# Tuning an Antibody Against a Bacterial STAS Domain

A single tyrosine supplies the only aromatic ring in the binding site on our target, a bacterial STAS domain-containing protein. It sits in a loop, while the site's helices present isoleucines and methionines. All structures and binding effects described here are computed, and none has been measured in a laboratory.

Target sequence: MSEEFSLTHQVDDTVLIIRTNGYLNDLGAEQVDEICSEHLEKSINKIVINLEQSPLINSIGISILIGVIEAIEESEGALAFTNLTPTNRKTFEMMGLLQFAQPFDKEEEAVAKFKG

Starting antibody Fv: VH: EVQLVESGAEVKKPGSSVKVSCKASGYTFNDYAYHWVRQAPGQGLEWMGGIIPIFGAIYYAQKFQGRVTITADESTSTAYMELSSLRSEDTAVYYCARSDWSNDARLDVWGQGTTVTVSS VL: QSALTQPASVSGSLGQSVTISCTGTSSDVVAYIPISWYQQHPGKAPNLMIYEDTRASGVSNRFSGSKSGNTASLTISGLQAEDEADYYCSSEIEVFVNVFGGGTKLTVL

Predicted starting complex, target first:
């Protein structure tokens, strides 16, 4: 948890998978937003964000993720969050993120759902 | 004018409750989160909890969980904090403050403070 | 007690500079979490001065904020008598869960 923020991403068939590592603040969430936007431009709009290595998230990061949700919804896509901590799951519920995005315990569950 | 105006000073007995109000004016109430911060005589600032009315989200410091209730009334642009089972160590000035909910490390407008004295 | 530690007091001479530190109790907290600084004069509510390195509206450019590792710093240059006050750092330690440092009394000599 002492590492600088990073992410990896891959496209598995038609599903974009993003795995973050580190603090999901404005800088981290902006990187997620950039990757999502690039793939939406290529009509890849089924997106899985794995937060297993990002237990710490701030309010600016959440605000940016709400914008990501809106962009995916406008493209008629789907978004999943995986590996949310109990604290983050509660916060995402209270702030309305889980009205649009689906939570899954594990990444592979979300990917299987979106490949469907 | 942007401001937060708190209710008046209170003198309370141990074991009772106090409810402090914080009326917002000069801006759109729902654009902000509202925080409660207390300060005992000669002591530092202590965050108690807050509310984000547009989401209905309420957060409490662990120390106060179970004794504090924070609410908001959009129709009157007013936030409330109620502290129960009062003790002498709850004697303090109770401040309300606002933040943009996306920048909640920034308490940019504060109420004048409400003195609550708990005496036996 | 607090996740943020400040010295109890600092002092500086008129016209000089002083730095007030705010250190996280976890080795990486301050490096990644935004820090705000508040000034409080006796009998008054606190005032927001700095968020990270950005000054609040109306705050003199004599006030600046910075970070190095797990320590945030508030620097006040060109010290004036009216800078004598208590200074608090603050952070969001979890989403919308906030904490204040213990506060630092600045004395202007």
């Amino acid at each position: 948890m002492s590492e600088e923020f990073s992410l990896t991403h891959q496209v598995d068939d038609t599903v974009l998978i993003i795995r973050t590592n580190g603090y999901l603040n404005d800088l981290g969430a902006e990187q997620v937003d950039e990757i999502c936007s690039e793939h939406l431009e290529k009509s890849i709009n089924k997106i899985v964000i794995n937060l297993e290595q990002s237990p710490l998230i701030n309010s600016i990061g959440i605000s940016i993720l709400i914008g990501v949700i809106e962009a995916i919804e406008e493209s008629e896509g789907a978004l999943a969050f995986t590996n949310l901590t109990p604290t983050n799951r509660k916060t995402f519920e209270m702030m309305g993120l889980l009205q649009f995005a689906q939570p899954f315990d594990k990444e592979e569950e979300a990917v299987a759902k979106f490949k469907g | 004018e942007v401001q937060l105006v708190e209710s008046g000073a209170e003198v309370k007995k141990p074991g009772s409750s106090v409810k402090v109000s914080c009326k917002a004016s000069g801006y759109t109430f729902n654009d902000y989160a509202y925080h409660w911060v207390r300060q005992a005589p000669g002591q530092g600032l202590e965050w108690m909890g807050g509310i984000i009315p547009i989401f209905g989200a309420i957060y409490y410091a662990q120390k106060f969980q179970g004794r504090v209730t924070i609410t908001a009334d959009e129709s009157t642009s007013t936030a409330y904090m109620e502290l129960s089972s009062l003790r002498s160590e709850d004697t303090a000035v109770y401040y309300c403050a606002r933040s943009d909910w996306s920048n909640d490390a920034r308490l940019d407008v504060w109420g004048q403070g409400t003195t609550v004295t708990v005496s036996s | 007690q607090s996740a943020l530690t400040q010295p109890a007091s600092v002092s500086g001479s008129l016209g000089q500079s002083v730095t007030i530190s705010c250190t996280g109790t976890s080795s990486d907290v301050v490096a990644y979490i935004p820090i705000s600084w508040y000034q409080q004069h006796p009998g008054k509510a606190p005032n927001l001065m700095i968020y990270e390195d950005t000054r609040a509206s109306g705050v003199s450019n004599r006030f600046s904020g910075s970070k190095s590792g797990n320590t945030a710093s508030l620097t006040i240059s060109g010290l004036q008598a009216e800078d004598e006050a208590d200074y608090y750092c603050s952070s969001e330690i979890e989403v919308f869960v906030n904490v204040f440092g213990g506060g630092t009394k600045l004395t202007v000599l």

Numbering runs sequentially along each chain, without an antibody numbering scheme. The starting antibody is our first lead, and each candidate is built on and compared with the current lead.

## 1. Heavy-chain A57W, light-chain E92H

The A57W/E92H variant is predicted to bind less tightly than the current lead. Heavy-chain Ala57, in CDR-H2, rests against target Met94. Light-chain Glu92, in CDR-L3, touches target Asn58 and hydrogen-bonds to Ser59. Histidine may not reproduce those bonds, and tryptophan may crowd its neighbours, but the candidate yields no reliable structure to check.

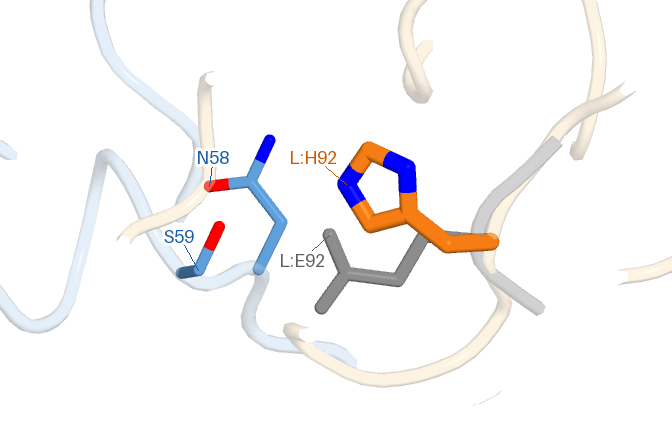
Light-chain E92H overlaid on the lead's pose, with the old side chain gray, the new one orange, and target Asn58 and Ser59 blue. Only one of the repeated predictions is pictured each time, with dashes for its possible hydrogen bonds; some don't hold up in repeat predictions, and the text doesn't count them.

## 2. Heavy-chain F55T, light-chain F96M

The prediction for F55T with F96M: a large impairment. Heavy-chain Phe55 lies against target Met95, whereas light-chain Phe96 only grazes target Ser59. Aromatic rings pair well with methionine, so threonine may leave a gap, although the new contacts are uncertain.

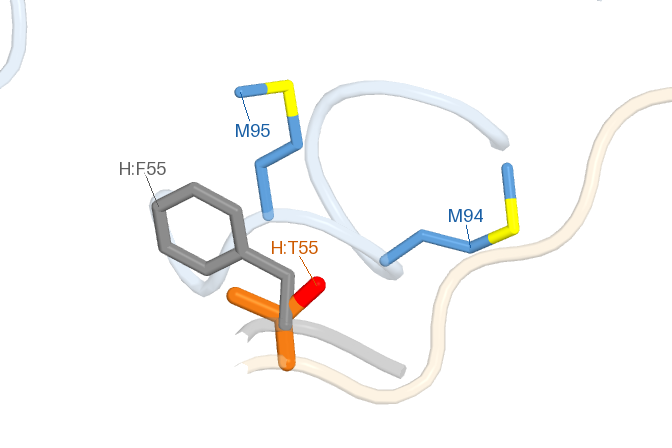
Heavy-chain F55T overlaid on the lead's pose, beside target Met94 and Met95.

## 3. Heavy-chain F55W, light-chain V95G

With F55W and V95G present, the antibody's hold is expected to loosen sharply. Light-chain Val95 nestles among target Ile57, Asn58, Ile62 and Thr91. Glycine removes that filling and makes CDR-L3 more flexible, while tryptophan enlarges the ring beside target Met95. Either could explain why no convincing complex emerges.

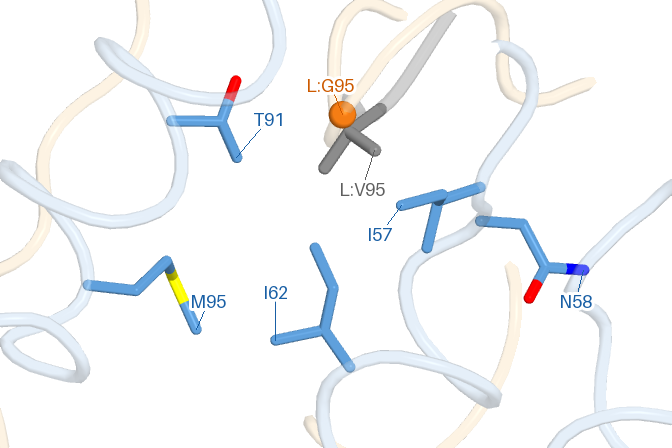
Light-chain V95G among target Ile57, Asn58, Ile62 and Thr91.

## 4. Light-chain Y51G and V95L

The Y51G/V95L variant should, by prediction, bind about as well as the current lead, which stays in place. Light-chain Leu95 retains target Asn58, Ile62 and Thr91 and trades Ile57 for Ser59, while light-chain Phe96 gains contact with target Thr91. The framework mutation Y51G gives up a faint touch on target Ile60. Another aliphatic side chain appears to fit where valine does, though the mutations could offset each other.

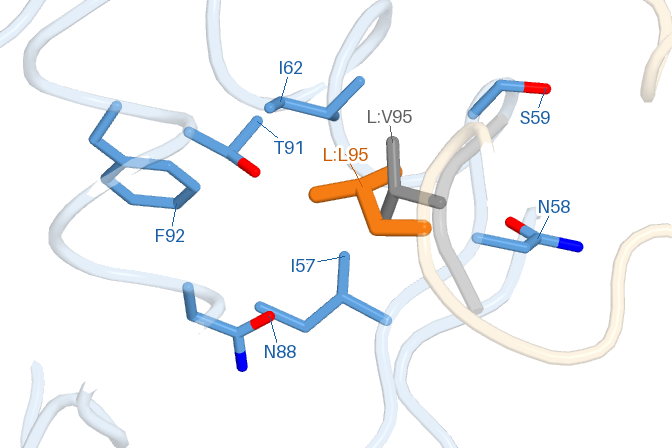
Light-chain V95L among target Ile57, Asn58, Ser59, Ile62 and Thr91.

## 5. Heavy-chain F55I, light-chain V95Y

The computed effect of F55I with V95Y: much weaker binding. Tyrosine may be too large for valine's niche by target Ile62 and Thr91, and isoleucine removes the ring facing target Met95. Both explanations remain tentative because the candidate cannot be placed reliably.

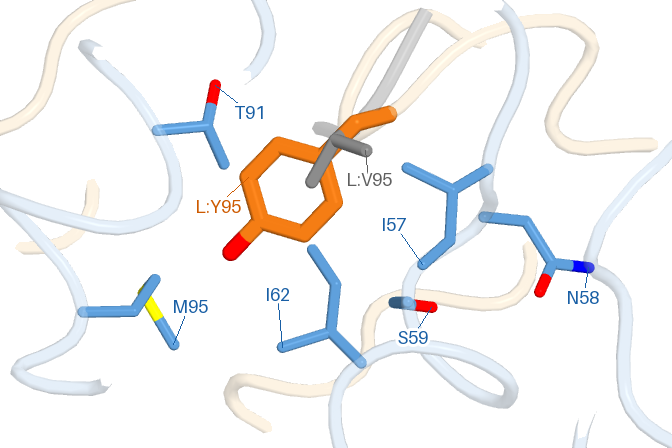
Light-chain V95Y beside target Ile57, Ile62 and Thr91.

## 6. Heavy-chain W101N

Once W101N is present, the modelled hold loosens greatly. Heavy-chain Trp101, in CDR-H3, covers target Ile66 and Met95, both in helices. Small, polar asparagine gives no dependable pose. This lone mutation suggests that the patch needs a broad nonpolar partner.

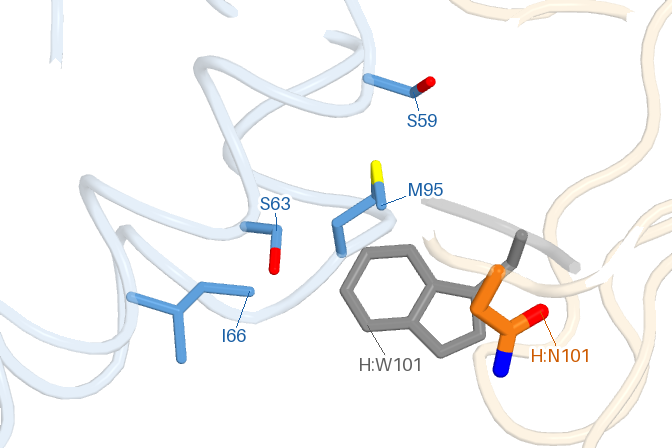
Heavy-chain W101N overlaid on the lead's pose, near target Ser63, Ile66 and Met95.

## 7. Heavy-chain N103F, light-chain Y32R

The N103F/Y32R variant is expected to bind less tightly than the current lead. Light-chain Tyr32, in CDR-L1, hydrogen-bonds to the backbone of target Ser2 and Glu3 and leans on target Tyr23. Heavy-chain Asn103 just brushes target Ser59 and Ile60. Arginine might seem suited to the target's acidic N-terminus, but no trustworthy structure supports a salt bridge.

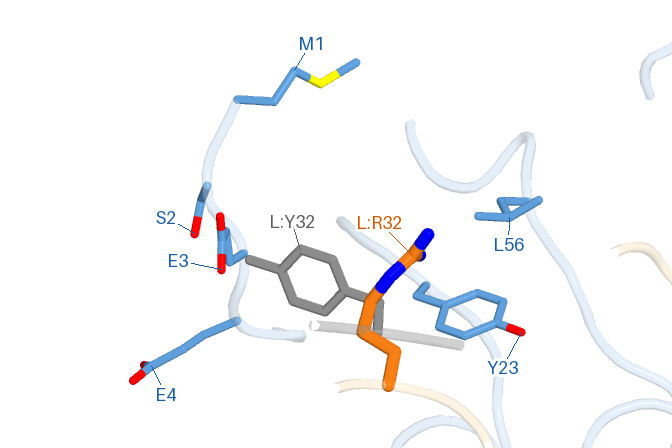
Light-chain Y32R near target Ser2, Glu3, Glu4 and Tyr23.

## 8. Heavy-chain A57W and N103F

The forecast for A57W with N103F: impaired binding. Both put large rings where smaller side chains meet the target, at Met94 and near Ser59 and Ile60, respectively. Crowding is plausible, but the pose is unresolved and neither mutation has been tested alone.

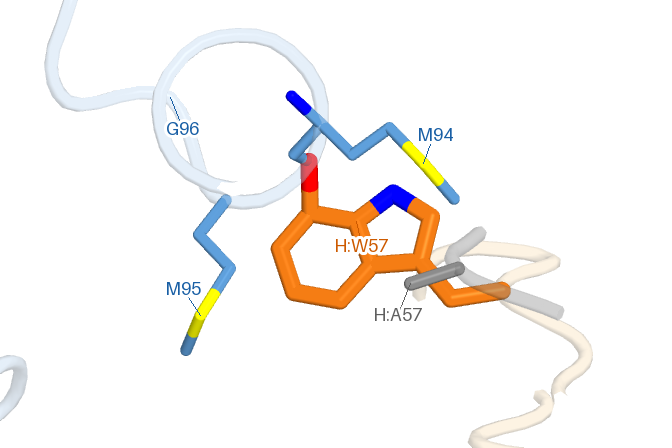
Heavy-chain A57W beside target Met94, Met95 and Gly96.

## 9. Light-chain E94N

Provided E94N is present, the antibody's hold is predicted to tighten. Light-chain Glu94 hardly reaches target Thr87. Asparagine instead settles against target Leu56 and hydrogen-bonds to the backbone of Ile57, while light-chain Tyr32 gains contact with target Glu4. A short, neutral amide probably suits this loop backbone better than a long, charged side chain. This candidate becomes the lead.

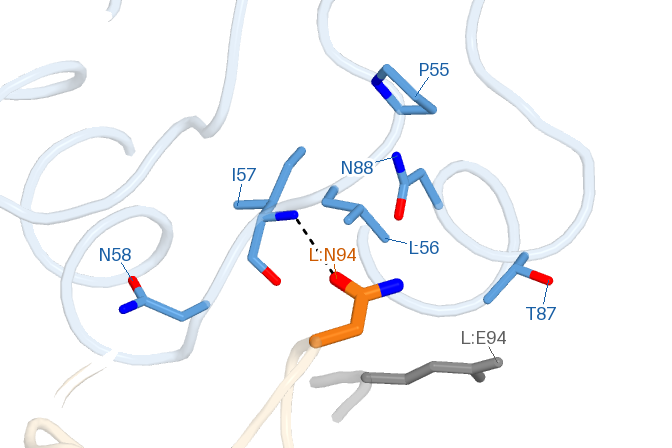
Light-chain E94N near target Leu56, Ile57 and Thr87.

## 10. Light-chain E92D

The E92D variant is predicted to bind far less tightly than the current lead. Light-chain Glu92 hydrogen-bonds to both the backbone and side chain of target Ser59. Aspartate keeps the charge but is one methylene shorter, and its complex is uncertain. Reach therefore seems to matter here.

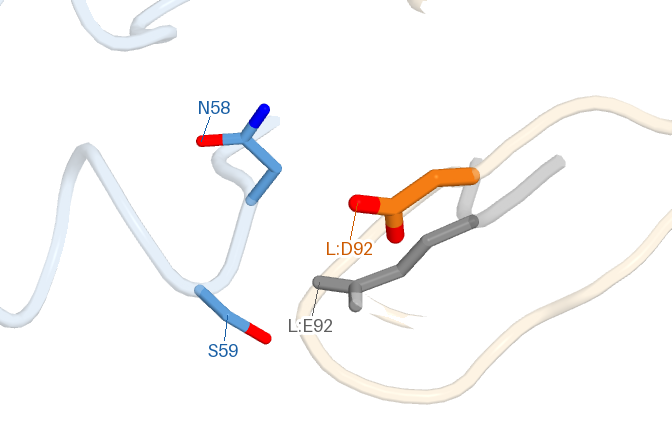
Light-chain E92D beside target Asn58 and Ser59.

## 11. Heavy-chain W101H and N103L

The prediction for W101H with N103L: severe impairment. Histidine is smaller and more polar than tryptophan, so it may cover target Ile66 and Met95 poorly. Leucine near target Ser59 and Ile60 could also contribute, and no reliable pose distinguishes these possibilities.

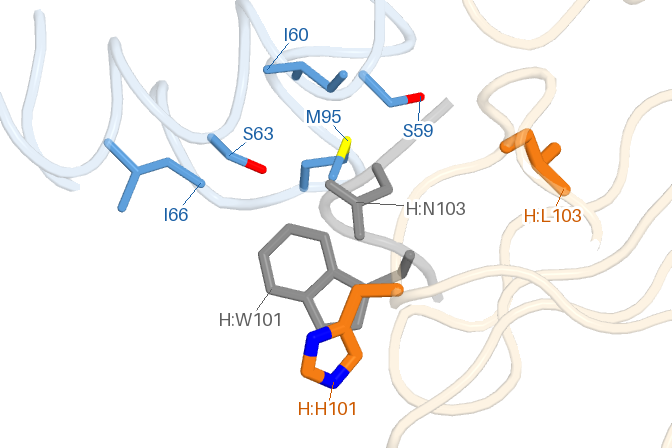
Heavy-chain W101H and N103L near target Ser59, Ile60, Ile66 and Met95.

## 12. Heavy-chain Y59F, light-chain Y32L

With Y59F and Y32L present, the computed hold tightens, and both are carried forward. Heavy-chain Tyr59 contacts target Thr91 in the outgoing lead, while the less polar phenylalanine also reaches Met94. Light-chain Glu92 regains packing against target Asn58. Light-chain Leu32, however, only skims the target where tyrosine presses on Ser2 and Glu4. The contacts explain the gain only partly, and neither mutation can claim it alone.

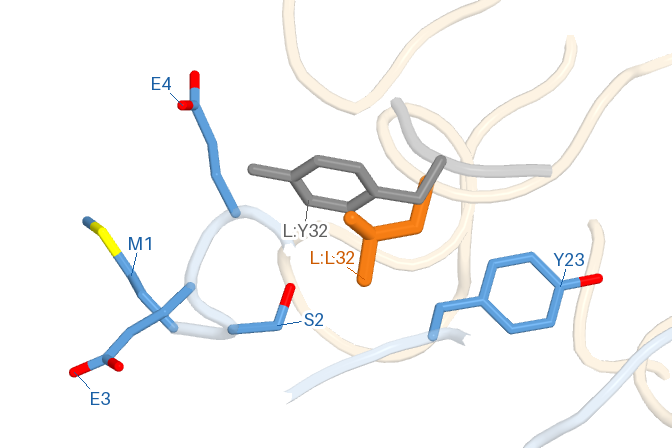
Light-chain Y32L near target Ser2, Glu3, Glu4 and Tyr23.

## 13. Heavy-chain F55Y, light-chain E92V

The F55Y/E92V variant is expected to bind much less tightly than the current lead. Valine's side chain cannot replace glutamate's hydrogen bonds to target Ser59, a reading consistent with E92D. Without a credible pose, the effect of the added hydroxyl near target Met95 remains unknown.

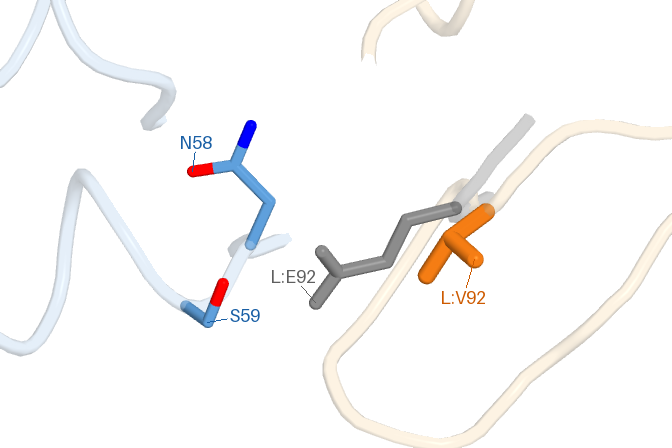
Light-chain E92V beside target Asn58 and Ser59.

## 14. Heavy-chain I58T and F59Y

The modelled effect of I58T with F59Y: weaker binding. Heavy-chain position 58 scarcely meets target Met94 with either side chain. Heavy-chain Phe59's packing against target Thr91 and Met94 gives way to glancing contacts with Thr91 and Met95, and light-chain Glu92 loses its packing against target Ser59. These looser contacts may explain the decline.

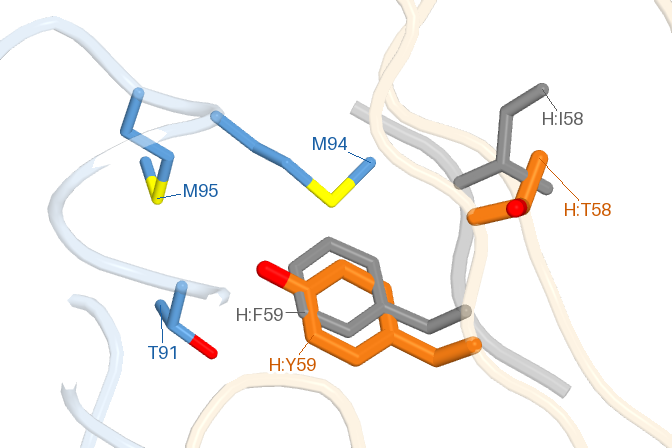
Heavy-chain F59Y and I58T near target Thr91, Met94 and Met95.

## 15. Heavy-chain F59Y and D104L, light-chain L32Y

Provided F59Y, D104L and L32Y are present, the hold is predicted to tighten greatly, making this the new lead. Heavy-chain Asp104 has only marginal contact with target Ser59, whereas leucine packs against it and hydrogen-bonds through its own backbone. Heavy-chain Tyr59 keeps target Met94 but loses Thr91. Light-chain Tyr32 replaces leucine's faint contacts with packing against target Glu3, Glu4 and Tyr23 and hydrogen bonds to Ser2 and Asn25.

Restoring both tyrosines undoes candidate 12, leaving D104L as the only difference from candidate 9. It therefore earns the credit over that earlier lead, perhaps because leucine adds packing while removing a charge that is costly to bury.

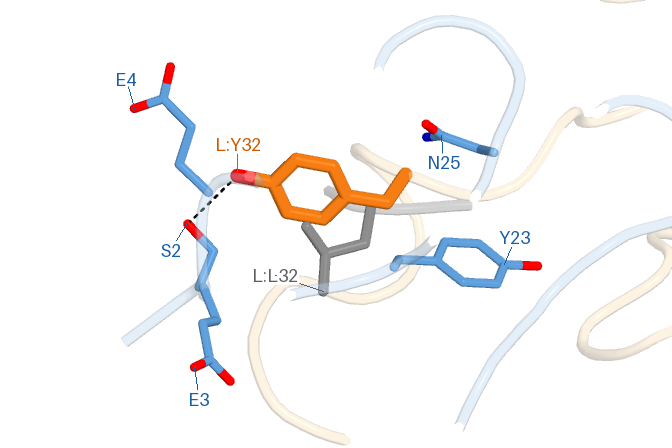
Light-chain L32Y near target Ser2, Glu3, Glu4, Tyr23 and Asn25.

## What this target wants from a binder

Candidate 15 is the best overall. It differs from the starting antibody by light-chain E94N and heavy-chain D104L and is predicted to bind far better.

Final sequence: VH: EVQLVESGAEVKKPGSSVKVSCKASGYTFNDYAYHWVRQAPGQGLEWMGGIIPIFGAIYYAQKFQGRVTITADESTSTAYMELSSLRSEDTAVYYCARSDWSNLARLDVWGQGTTVTVSS VL: QSALTQPASVSGSLGQSVTISCTGTSSDVVAYIPISWYQQHPGKAPNLMIYEDTRASGVSNRFSGSKSGNTASLTISGLQAEDEADYYCSSEINVFVNVFGGGTKLTVL

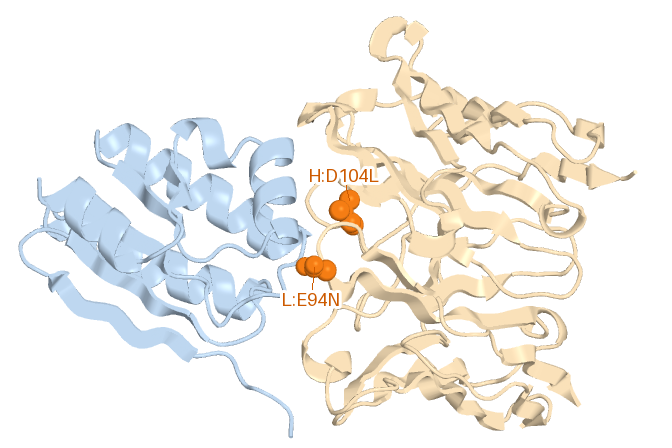
The final complex, with the target pale blue, the antibody pale orange, and the side chains changed by light-chain E94N and heavy-chain D104L as orange spheres.

Around target Ser59, the predictions favor glutamate's reach at light-chain position 92 and nonpolar leucine at heavy-chain position 104. Along the adjoining target loop, they favor a short amide at light-chain position 94 to bond with the backbone, and valine, or possibly leucine, at light-chain position 95.

On the target's helices, they favor broad aromatic cover from heavy-chain Trp101 over target Ile66 and Met95. Heavy-chain Phe55 and Tyr59 against the target's methionines, and light-chain Tyr32 by target Tyr23, also carry the modelled interface. Evidence for those three comes only from combined mutations, and the tyrosines appear replaceable in some settings.

The predictions argue most clearly against shortening light-chain Glu92 or making heavy-chain Trp101 small and polar. More tentatively, they discourage replacing heavy-chain Phe55, putting glycine or tyrosine at light-chain position 95, and adding bulky rings at heavy-chain positions 57 and 103.